# Fitting a helical minibinder to a dGTP triphosphohydrolase

A protein surface that mixes oily side chains with charged ones poses an awkward problem: a binder has to cover the nonpolar parts without stranding polar groups away from water. That was the situation on this largely helical site of deoxyguanosinetriphosphate triphosphohydrolase from Gammaproteobacteria. All structures and outcomes here came from computation, and none was measured in the lab.

Target sequence: MEAADDFCYAIIDLEDGISMGILSWSEVYKIIEPALDKTDIEEFEKSFATLSNGRKMSILRGLIIQKFVDAGAKAFIDNQHDFLNGDIFKSKKDLISLCSPEVKEAVNAAKDLAKSKLFKHPRKIELEIGAYNTLATLLENIIEAIVEYIDNTGDDKNISSKSKRILDLVGRDTFSPEVRAYIKAENKDKNIATYHGIMRGLDFICGMTDHYANYLAQQFNGMGIFR

Starting binder, 88 residues: SKKKEELEKLRKEVDKMMEKFPEEKYLFIKLYILVTFIEKRMDNKNLVYILLSMIGDTIEVLYEEMGPEDRDEIKKLMDEVKEVVEEF

Structure prediction before any mutation:
């Protein structure tokens, strides 16, 4: 799960780099393609002539994320006694170490490419600065929904339609099964539940592209009767 | 108010450090968002305490990730957080 989050952050930066013209599709594909199954590569490459670079990136993201799902499932089977402790930063290194060598190399190469090509580019920096206000607006709306969800022990029947819609737009899968189970626990510590809920919401927000974040902020502002 | 003034000082310092250390952008973005949300929810003391706790934890990660030469700037950032905590 945490290795998938790291990869998603790196891929979002690379996708931004492609849309800004700083990176080429071929540069990104070259470093990730070795981690994919041969069958998936053959099917994917048949469609290259008909797809935009943005659509190719979306498909590529899905293919490599499936590798993290497979690695996570194997790690869960191998460590069946694991349980939620609320430490969401603890296992990033451990999950990456459980991935196949090809997936580990692709993740590290994506992070290295993002660092070397994007972080110091002036145009990328300007876009990221503008995104801060968008991210703050998103977090404000998401935190309100999370607090209401926690206050009602995860029972949708008792939360406002605004909060249900926000949680649906964010996606309930954004909150890990462990966090969702804790939110529903009868004897939960509300402050601990709120901490974990907010941290998962931050991870979701920080994993978006600037374009998607702007889209969601406009959707939340279109619900503007909440402000 | 004194609370808003200290939060604005902290937010400006986070923004300055984000420009100086772009390789740590996600952690500074998290800090910026947390400070902004505290300002909007100052009337909820339990939530402010949780958010300040998250800020402290995030700065501790930054301190561990950065080299010794840069840690004086992180200590400056933590000093600004302490000033904010004293107002709440």
């Amino acid at each position: 799960m945490e290795a998938a989050d790291d990869f998603c952050y790196a891929i979002i930066d690379l996708e931004d780099g492609i849309s800004m013209g700083i990176l080429s599709w071929s540069e990104v594909y070259k470093i990730i393609e070795p981690a994919l199954d041969k069958t998936d590569i053959e099917e994917f490459e048949k469609s290259f002539a008909t797809l935009s670079n943005g659509r190719k990136m979306s498909i590529l993201r899905g293919l490599i994320i499936q590798k993290f799902v497979d690695a996570g499932a194997k790690a869960f089977i191998d460590n069946q006694h694991d349980f939620l402790n609320g430490d969401i930063f603890k296992s990033k290194k451990d999950l990456i170490s459980l991935c196949s060598p090809e997936v580990k190399e692709a993740v590290n190469a994506a992070k290295d490419l993002a660092k070397s090509k994007l972080f110091k580019h002036p145009r990328k920096i300007e876009l990221e600065i503008g995104a801060y206000n968008t991210l703050a607006t998103l977090l404000e709306n998401i935190i309100e929904a999370i607090v209401e969800y926690i206050d009602n022990t995860g029972d949708d029947k008792n939360i406002s339609s605004k909060s249900k819609r926000i949680l649906d737009l964010v996606g309930r899968d954004t909150f890990s099964p462990e966090v969702r189970a804790y939110i529903k626990a009868e004897n939960k510590d509300k402050n601990i539940a709120t901490y974990h809920g907010i941290m998962r919401g931050l991870d979701f927000i920080c994993g978006m592209t600037d374009h998607y974040a702007n889209y969601l902020a406009q959707q939340f502002n279109g619900m503007g009767i909440f402000r | 108010s004194k609370k808003k003034e200290e939060l604005e000082k902290l937010r400006k310092e986070v923004d300055k450090m984000m420009e100086k250390f772009p390789e740590e952008k996600y952690l500074f973005i998290k800090l910026y968002i947390l400070v902004t949300f505290i300002e909007k929810r100052m009337d909820n003391k339990n939530l402010v305490y949780i958010l300040l706790s998250m800020i402290g934890d995030t700065i501790e990660v930054l301190y561990e990730e950065m080299g010794p030469e840069d840690r004086d700037e992180i200590k400056k950032l933590m000093d600004e957080v302490k000033e904010v905590v004293e107002e709440f």

The starting design, which was the first running best, had no reliably predicted binding pose. Substitutions always refer to the binder.

## I33E/L47M

This mutant put a charge in place of helix 2's I33 and a flexible methionine in place of helix 3's L47. Neither original residue had assignable contacts. In simulations, the mutant was predicted to bind less favorably than the running best. Its pose was also uncertain, so no contact explained the loss.

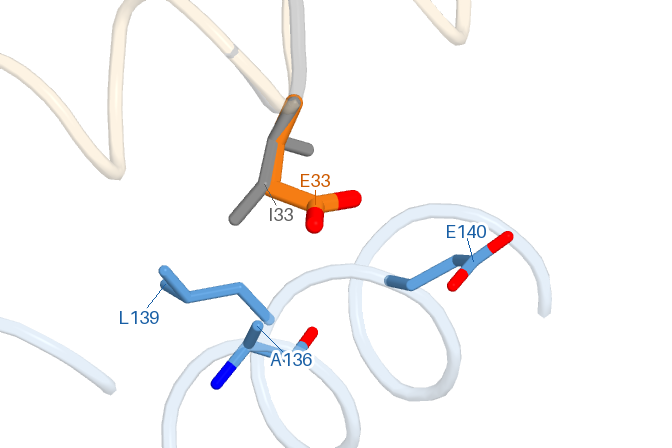
I33E near target A136, L139 and E140, with the old binder overlaid on the new pose, the old side chain gray, the new one orange and target residues blue. In every panel, a dashed line is a polar contact in that particular model; only those that persist from model to model count as bonds in the text.

## E23D/D57L

Loop residue E23 was shortened, and D57 in helix 3 traded its acid for a hydrocarbon. Their original partners were unknown. Binding dropped, per the model. The mutant found no dependable pose, leaving the cause open.

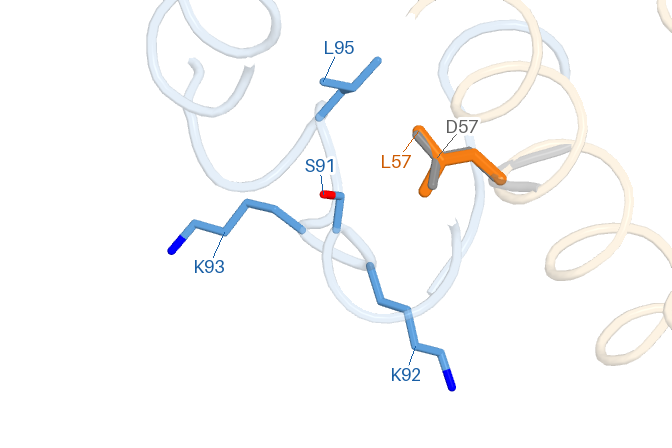
D57L near target S91, K92, K93 and L95, with the old binder overlaid on the new pose.

## P22L/K25L

Leucines replaced loop residue P22 and helix 2's K25, neither with established contacts. For predicted binding, the pair was harmful. Adding oily surface here did not settle the binder onto the target.

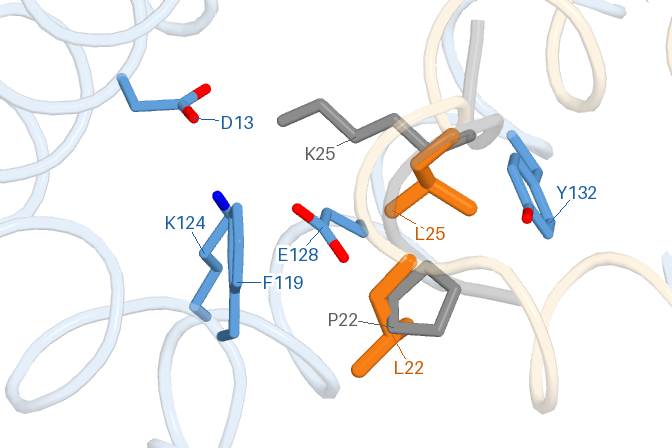
P22L/K25L with target D13, F119, K124, E128 and Y132.

## K30L

This single substitution removed the positive charge of K30 in helix 2, whose partners were undetermined. The modelled complex was weaker. Its geometry stayed unresolved, but the loss belonged to this position alone, suggesting that lysine offered something leucine could not.

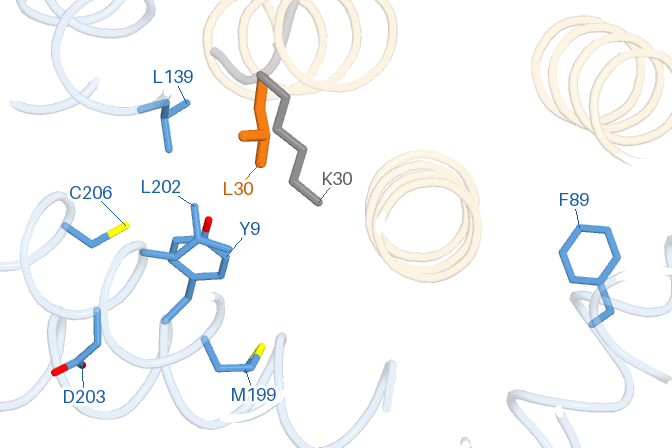
K30L with target residues including M199, L202, D203 and C206.

## P22V/Y26K

Valine replaced the loop proline, and lysine replaced the aromatic Y26 in helix 2. Neither old residue could be placed against the target. The pair was expected to lower affinity. With no trustworthy pose, the two effects could not be separated.

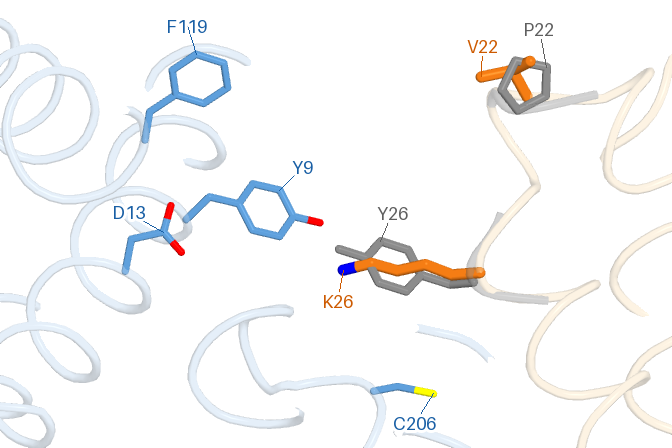
P22V/Y26K with target Y9, D13, F119 and C206.

## E19K/L51F

This mutant reversed the charge of E19 in helix 1 and enlarged L51 in helix 3, both without known contacts. Its computed binding was less favorable than that of the running best. Its placement was too doubtful to blame either charge or bulk.

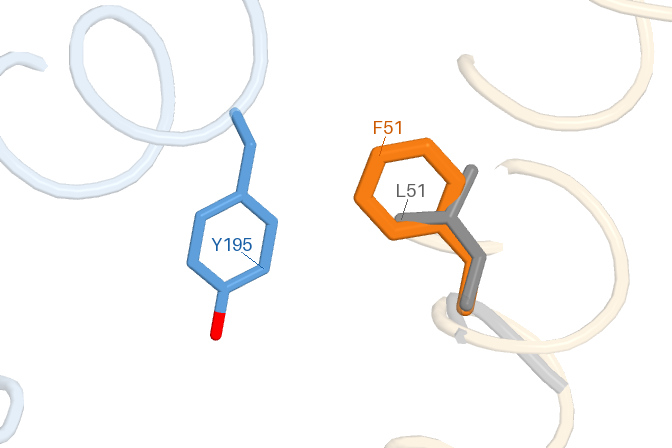
L51F near target Y195, with the old binder overlaid on the new pose.

## K30N/I50M

K30 became a short, neutral amide, while I50 in helix 3 became unbranched. Neither had a defined partner. Modelled binding fell, and the pose remained unclear. Losing lysine was a plausible cause given K30L, although I50M could have contributed.

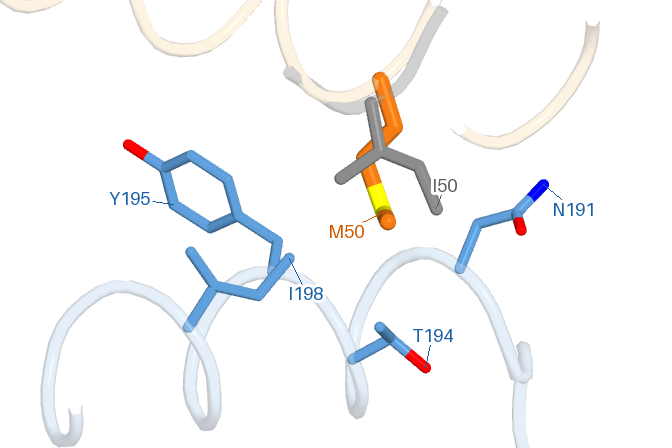
I50M near target N191, T194, Y195 and I198, with the old binder overlaid on the new pose.

## F37H

F37 in helix 2, its contacts unassigned, was exchanged for a smaller, more polar ring. The substitution was detrimental to predicted binding. No reliable pose emerged, but the result hinted that this position preferred a hydrophobic side chain.

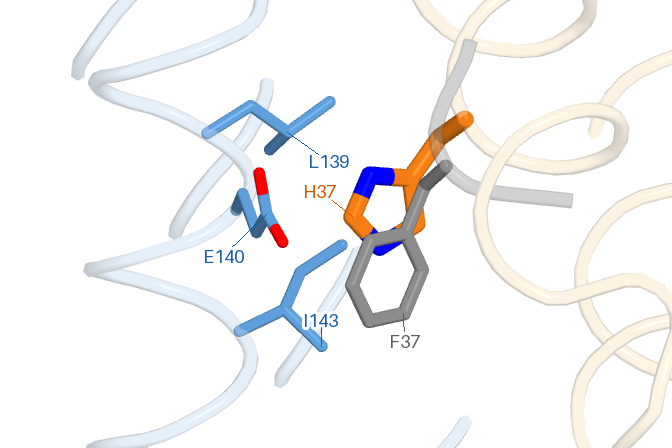
F37H with target L139, E140 and I143.

## P22L/K30L

Two previously tried leucines were combined, replacing a loop proline and a helix 2 lysine with no known partners. The computed complex was weaker and still poorly defined. P22L evidently did not rescue K30L.

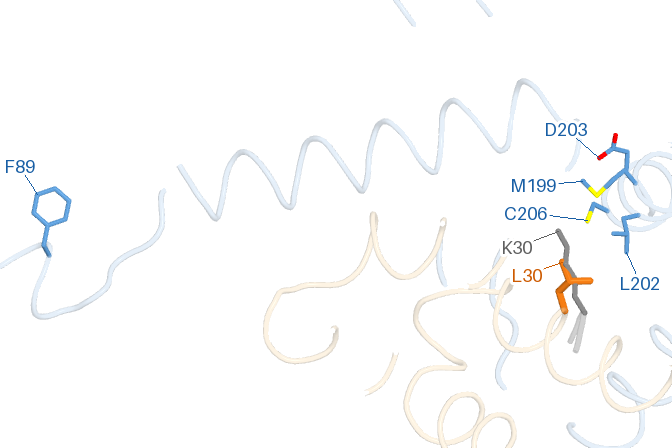
K30L with target F89, M199, L202, D203 and C206.

## I33Q/R41I

Helix 2's I33 became polar and loop residue R41 became nonpolar, with no original contacts to go on. This was expected to reduce affinity. The pose was again unreliable. Both polar replacements for I33 had fared poorly, though each came with a second substitution.

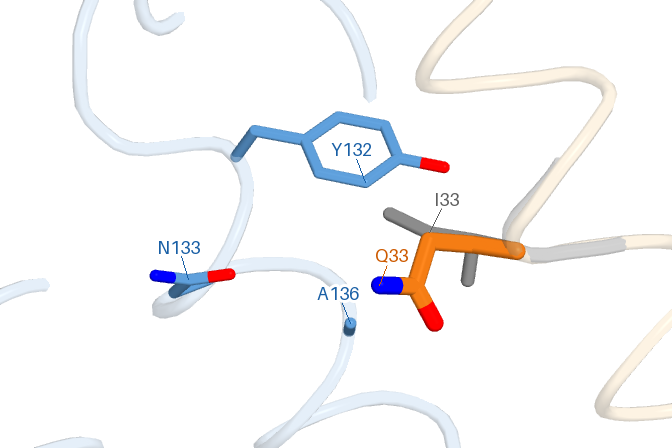
I33Q near target Y132, N133 and A136, with the old binder overlaid on the new pose.

## K25L/I50M

This mutant paired leucine at helix 2's K25 with methionine at helix 3's I50, both lacking established contacts. In simulations, it was predicted to bind about as favorably as the running best, and it was not kept. No firm pose appeared. The tie suggested that these substitutions' earlier partners had caused those losses, though compensation was possible.

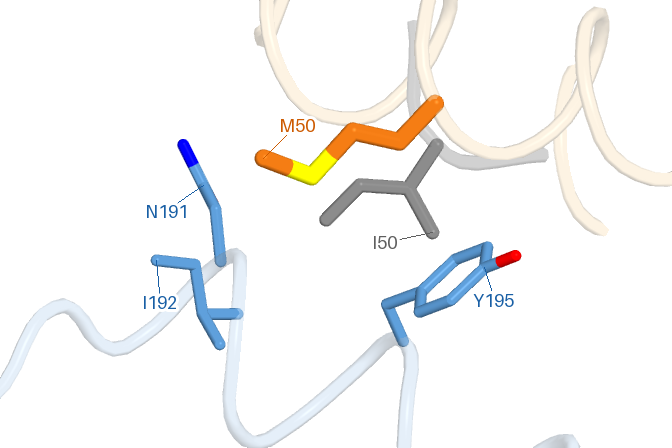
I50M near target N191, I192 and Y195, with the old binder overlaid on the new pose.

## Y26A/D57E

Y26 in helix 2 lost its ring, and D57 in helix 3 gained a methylene. What either had touched was unknown. Binding declined, per the model, and the unsettled pose offered no explanation. The starting design remained the running best.

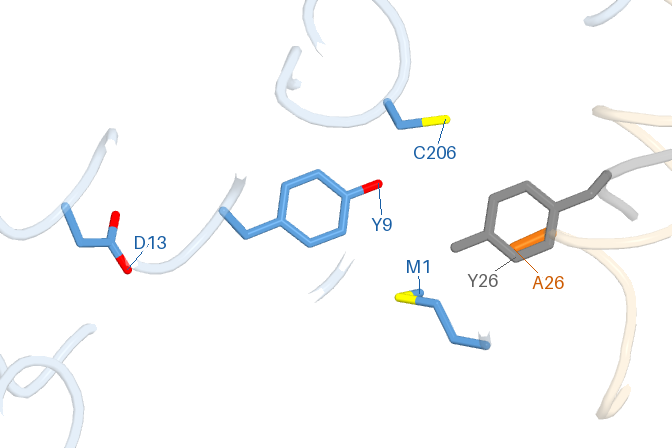
Y26A with target M1, Y9, D13 and C206.

## Y32A

Y32 in helix 2, also without assignable contacts, was cut back to a methyl group. For predicted binding, this was beneficial, and the mutant became the running best.

A credible pose now appeared, with binder A32 resting against target Y132. The likely reason was steric: the original tyrosine may have crowded the target's ring, whereas alanine let the helix approach. Alanine also favors helix formation, which may have helped.

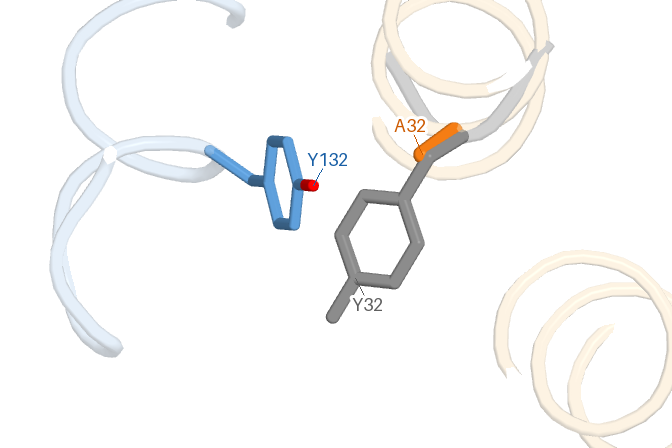
Y32A beside target Y132, with the old binder overlaid on the new pose.

## K30A/A32E

Both substitutions lay in helix 2, where K30 had leaned on target L202 and A32 on target Y132. With them, the modelled complex was about as tight as before, and Y32A alone stayed the running best.

The binder adopted a different pose, with A30 only grazing L202 and E32 only grazing Y132. These thinner contacts did not explain the tie, though repositioning may have compensated. Neither lysine at 30 nor alanine at 32 was therefore an absolute requirement.

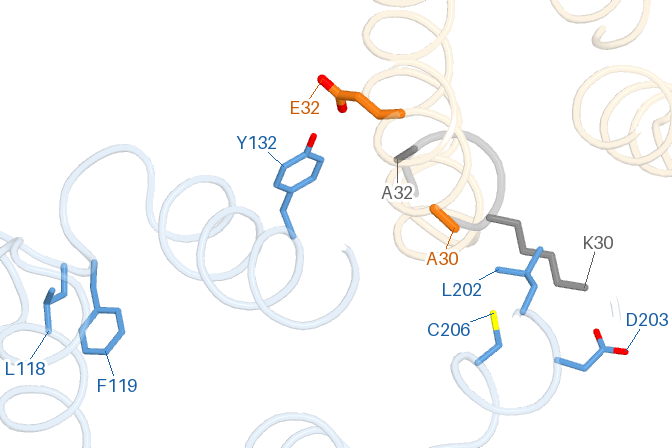
K30A/A32E with target residues including Y132, L202, D203 and C206.

## I29M/E65D

I29 in helix 2 had packed against target L127, while E65 in helix 3 had lain against target K120 and formed a salt bridge with it. The pair was expected to raise affinity and was carried forward alongside Y32A.

The pose shifted, and M29 reached target I125 and C206. D65 kept no lasting contact, and binder R41 lost its salt bridge to target E144. Methionine's longer, flexible chain may have fitted the nonpolar surface well enough to outweigh two ion pairs, which are often worth little when exposed to water. Neither substitution was tested alone, however.

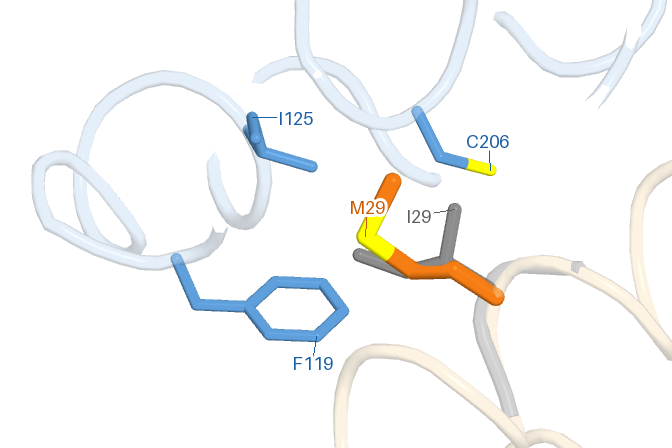
I29M near target F119, I125 and C206, with the old binder overlaid on the new pose.

## I50V/V61K

In helix 3, I50 had nestled against target N191, T194 and Y195, while V61 had no persistent target contact. This mutant was predicted to bind far less favorably than the running best and was discarded.

It no longer had a dependable pose. Valine, one carbon shorter, may have underfilled a spot where the similarly sized isoleucine and methionine had earlier seemed interchangeable. Alternatively, lysine at 61 may have disturbed the binder's own packing.

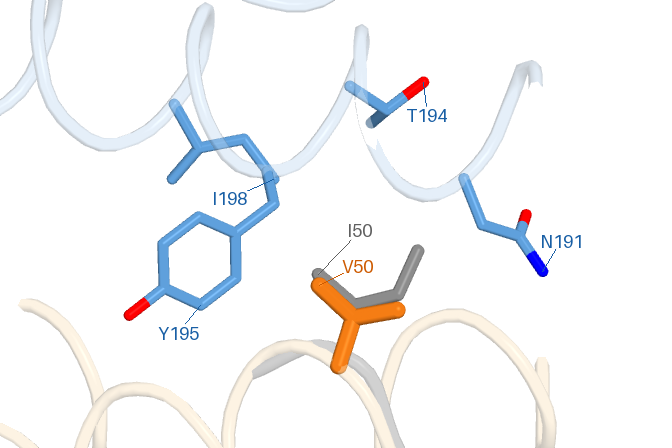
I50V near target N191, T194, Y195 and I198, with the mutant overlaid on the earlier design's pose.

## Y26V/M54A

Y26 in helix 2 had hydrogen-bonded to target D203 and packed against target C206. M54 in helix 3 had spread across target Y195, I198 and M199. With both shortened, binding rose sharply, per the model, and the mutant became the running best.

The pose shifted again. V26 merely brushed C206, A54 retained only Y195, and binder M29 lost C206, but binder I50 gained target I198. Removing bulk plausibly let the helices seat better. The credit could not be divided, and shrinking position 26 was no guarantee, since Y26A/D57E had fared worse in the starting background.

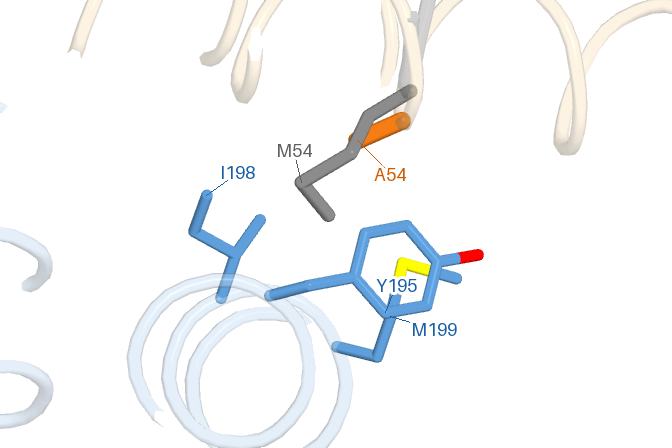
M54A with target Y195, I198 and M199.

## What this target wants from a binder

The overall best design carried Y26V/I29M/Y32A/M54A/E65D. It had a confidently modelled interface and far better predicted binding than the start.

Final sequence: SKKKEELEKLRKEVDKMMEKFPEEKVLFMKLAILVTFIEKRMDNKNLVYILLSAIGDTIEVLYEDMGPEDRDEIKKLMDEVKEVVEEF

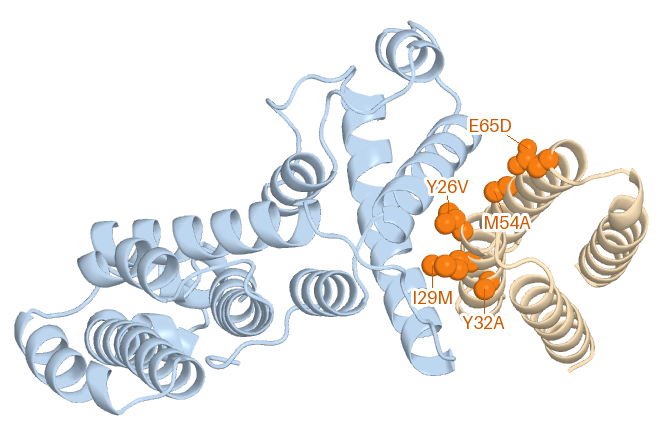
The whole final complex, with the target pale blue, the binder pale orange and side chains that differ from the start as orange spheres.

The predictions favored a hydrophobic face built from helices 2 and 3. Binder M29 covered target I125 and L127, I33 met Y132, L135 and L202, and L34 also met L202. Binder F37 lay against target L139, E140 and I143, and T36 against Y132, N133 and A136. From helix 3, I50 packed against target N191, T194, Y195 and I198, with L51 also on I198.

Polar partners bordered this core. Binder K30 paired with target D203 while packing on L202 and C206, and binder R41 paired with target E140. Binder K40, N46 and D57 hydrogen-bonded to target T137, N191 and Y195, respectively, and R11 reached from helix 1 to target Y132. Most of these roles rested on the final model rather than on isolated substitutions.

The predictions also favored small side chains facing the target's tyrosines: alanine at 32 against Y132 and, less certainly, alanine at 54 against Y195, accompanied by valine at 26. They argued against tyrosine at 32 and, in the starting background, histidine at 37 or leucine at 30. Paired substitutions added weaker warnings against polar residues at 33 and against shortening I50. Overall, the models favored room for close hydrophobic packing, even at the cost of individual salt bridges or hydrogen bonds.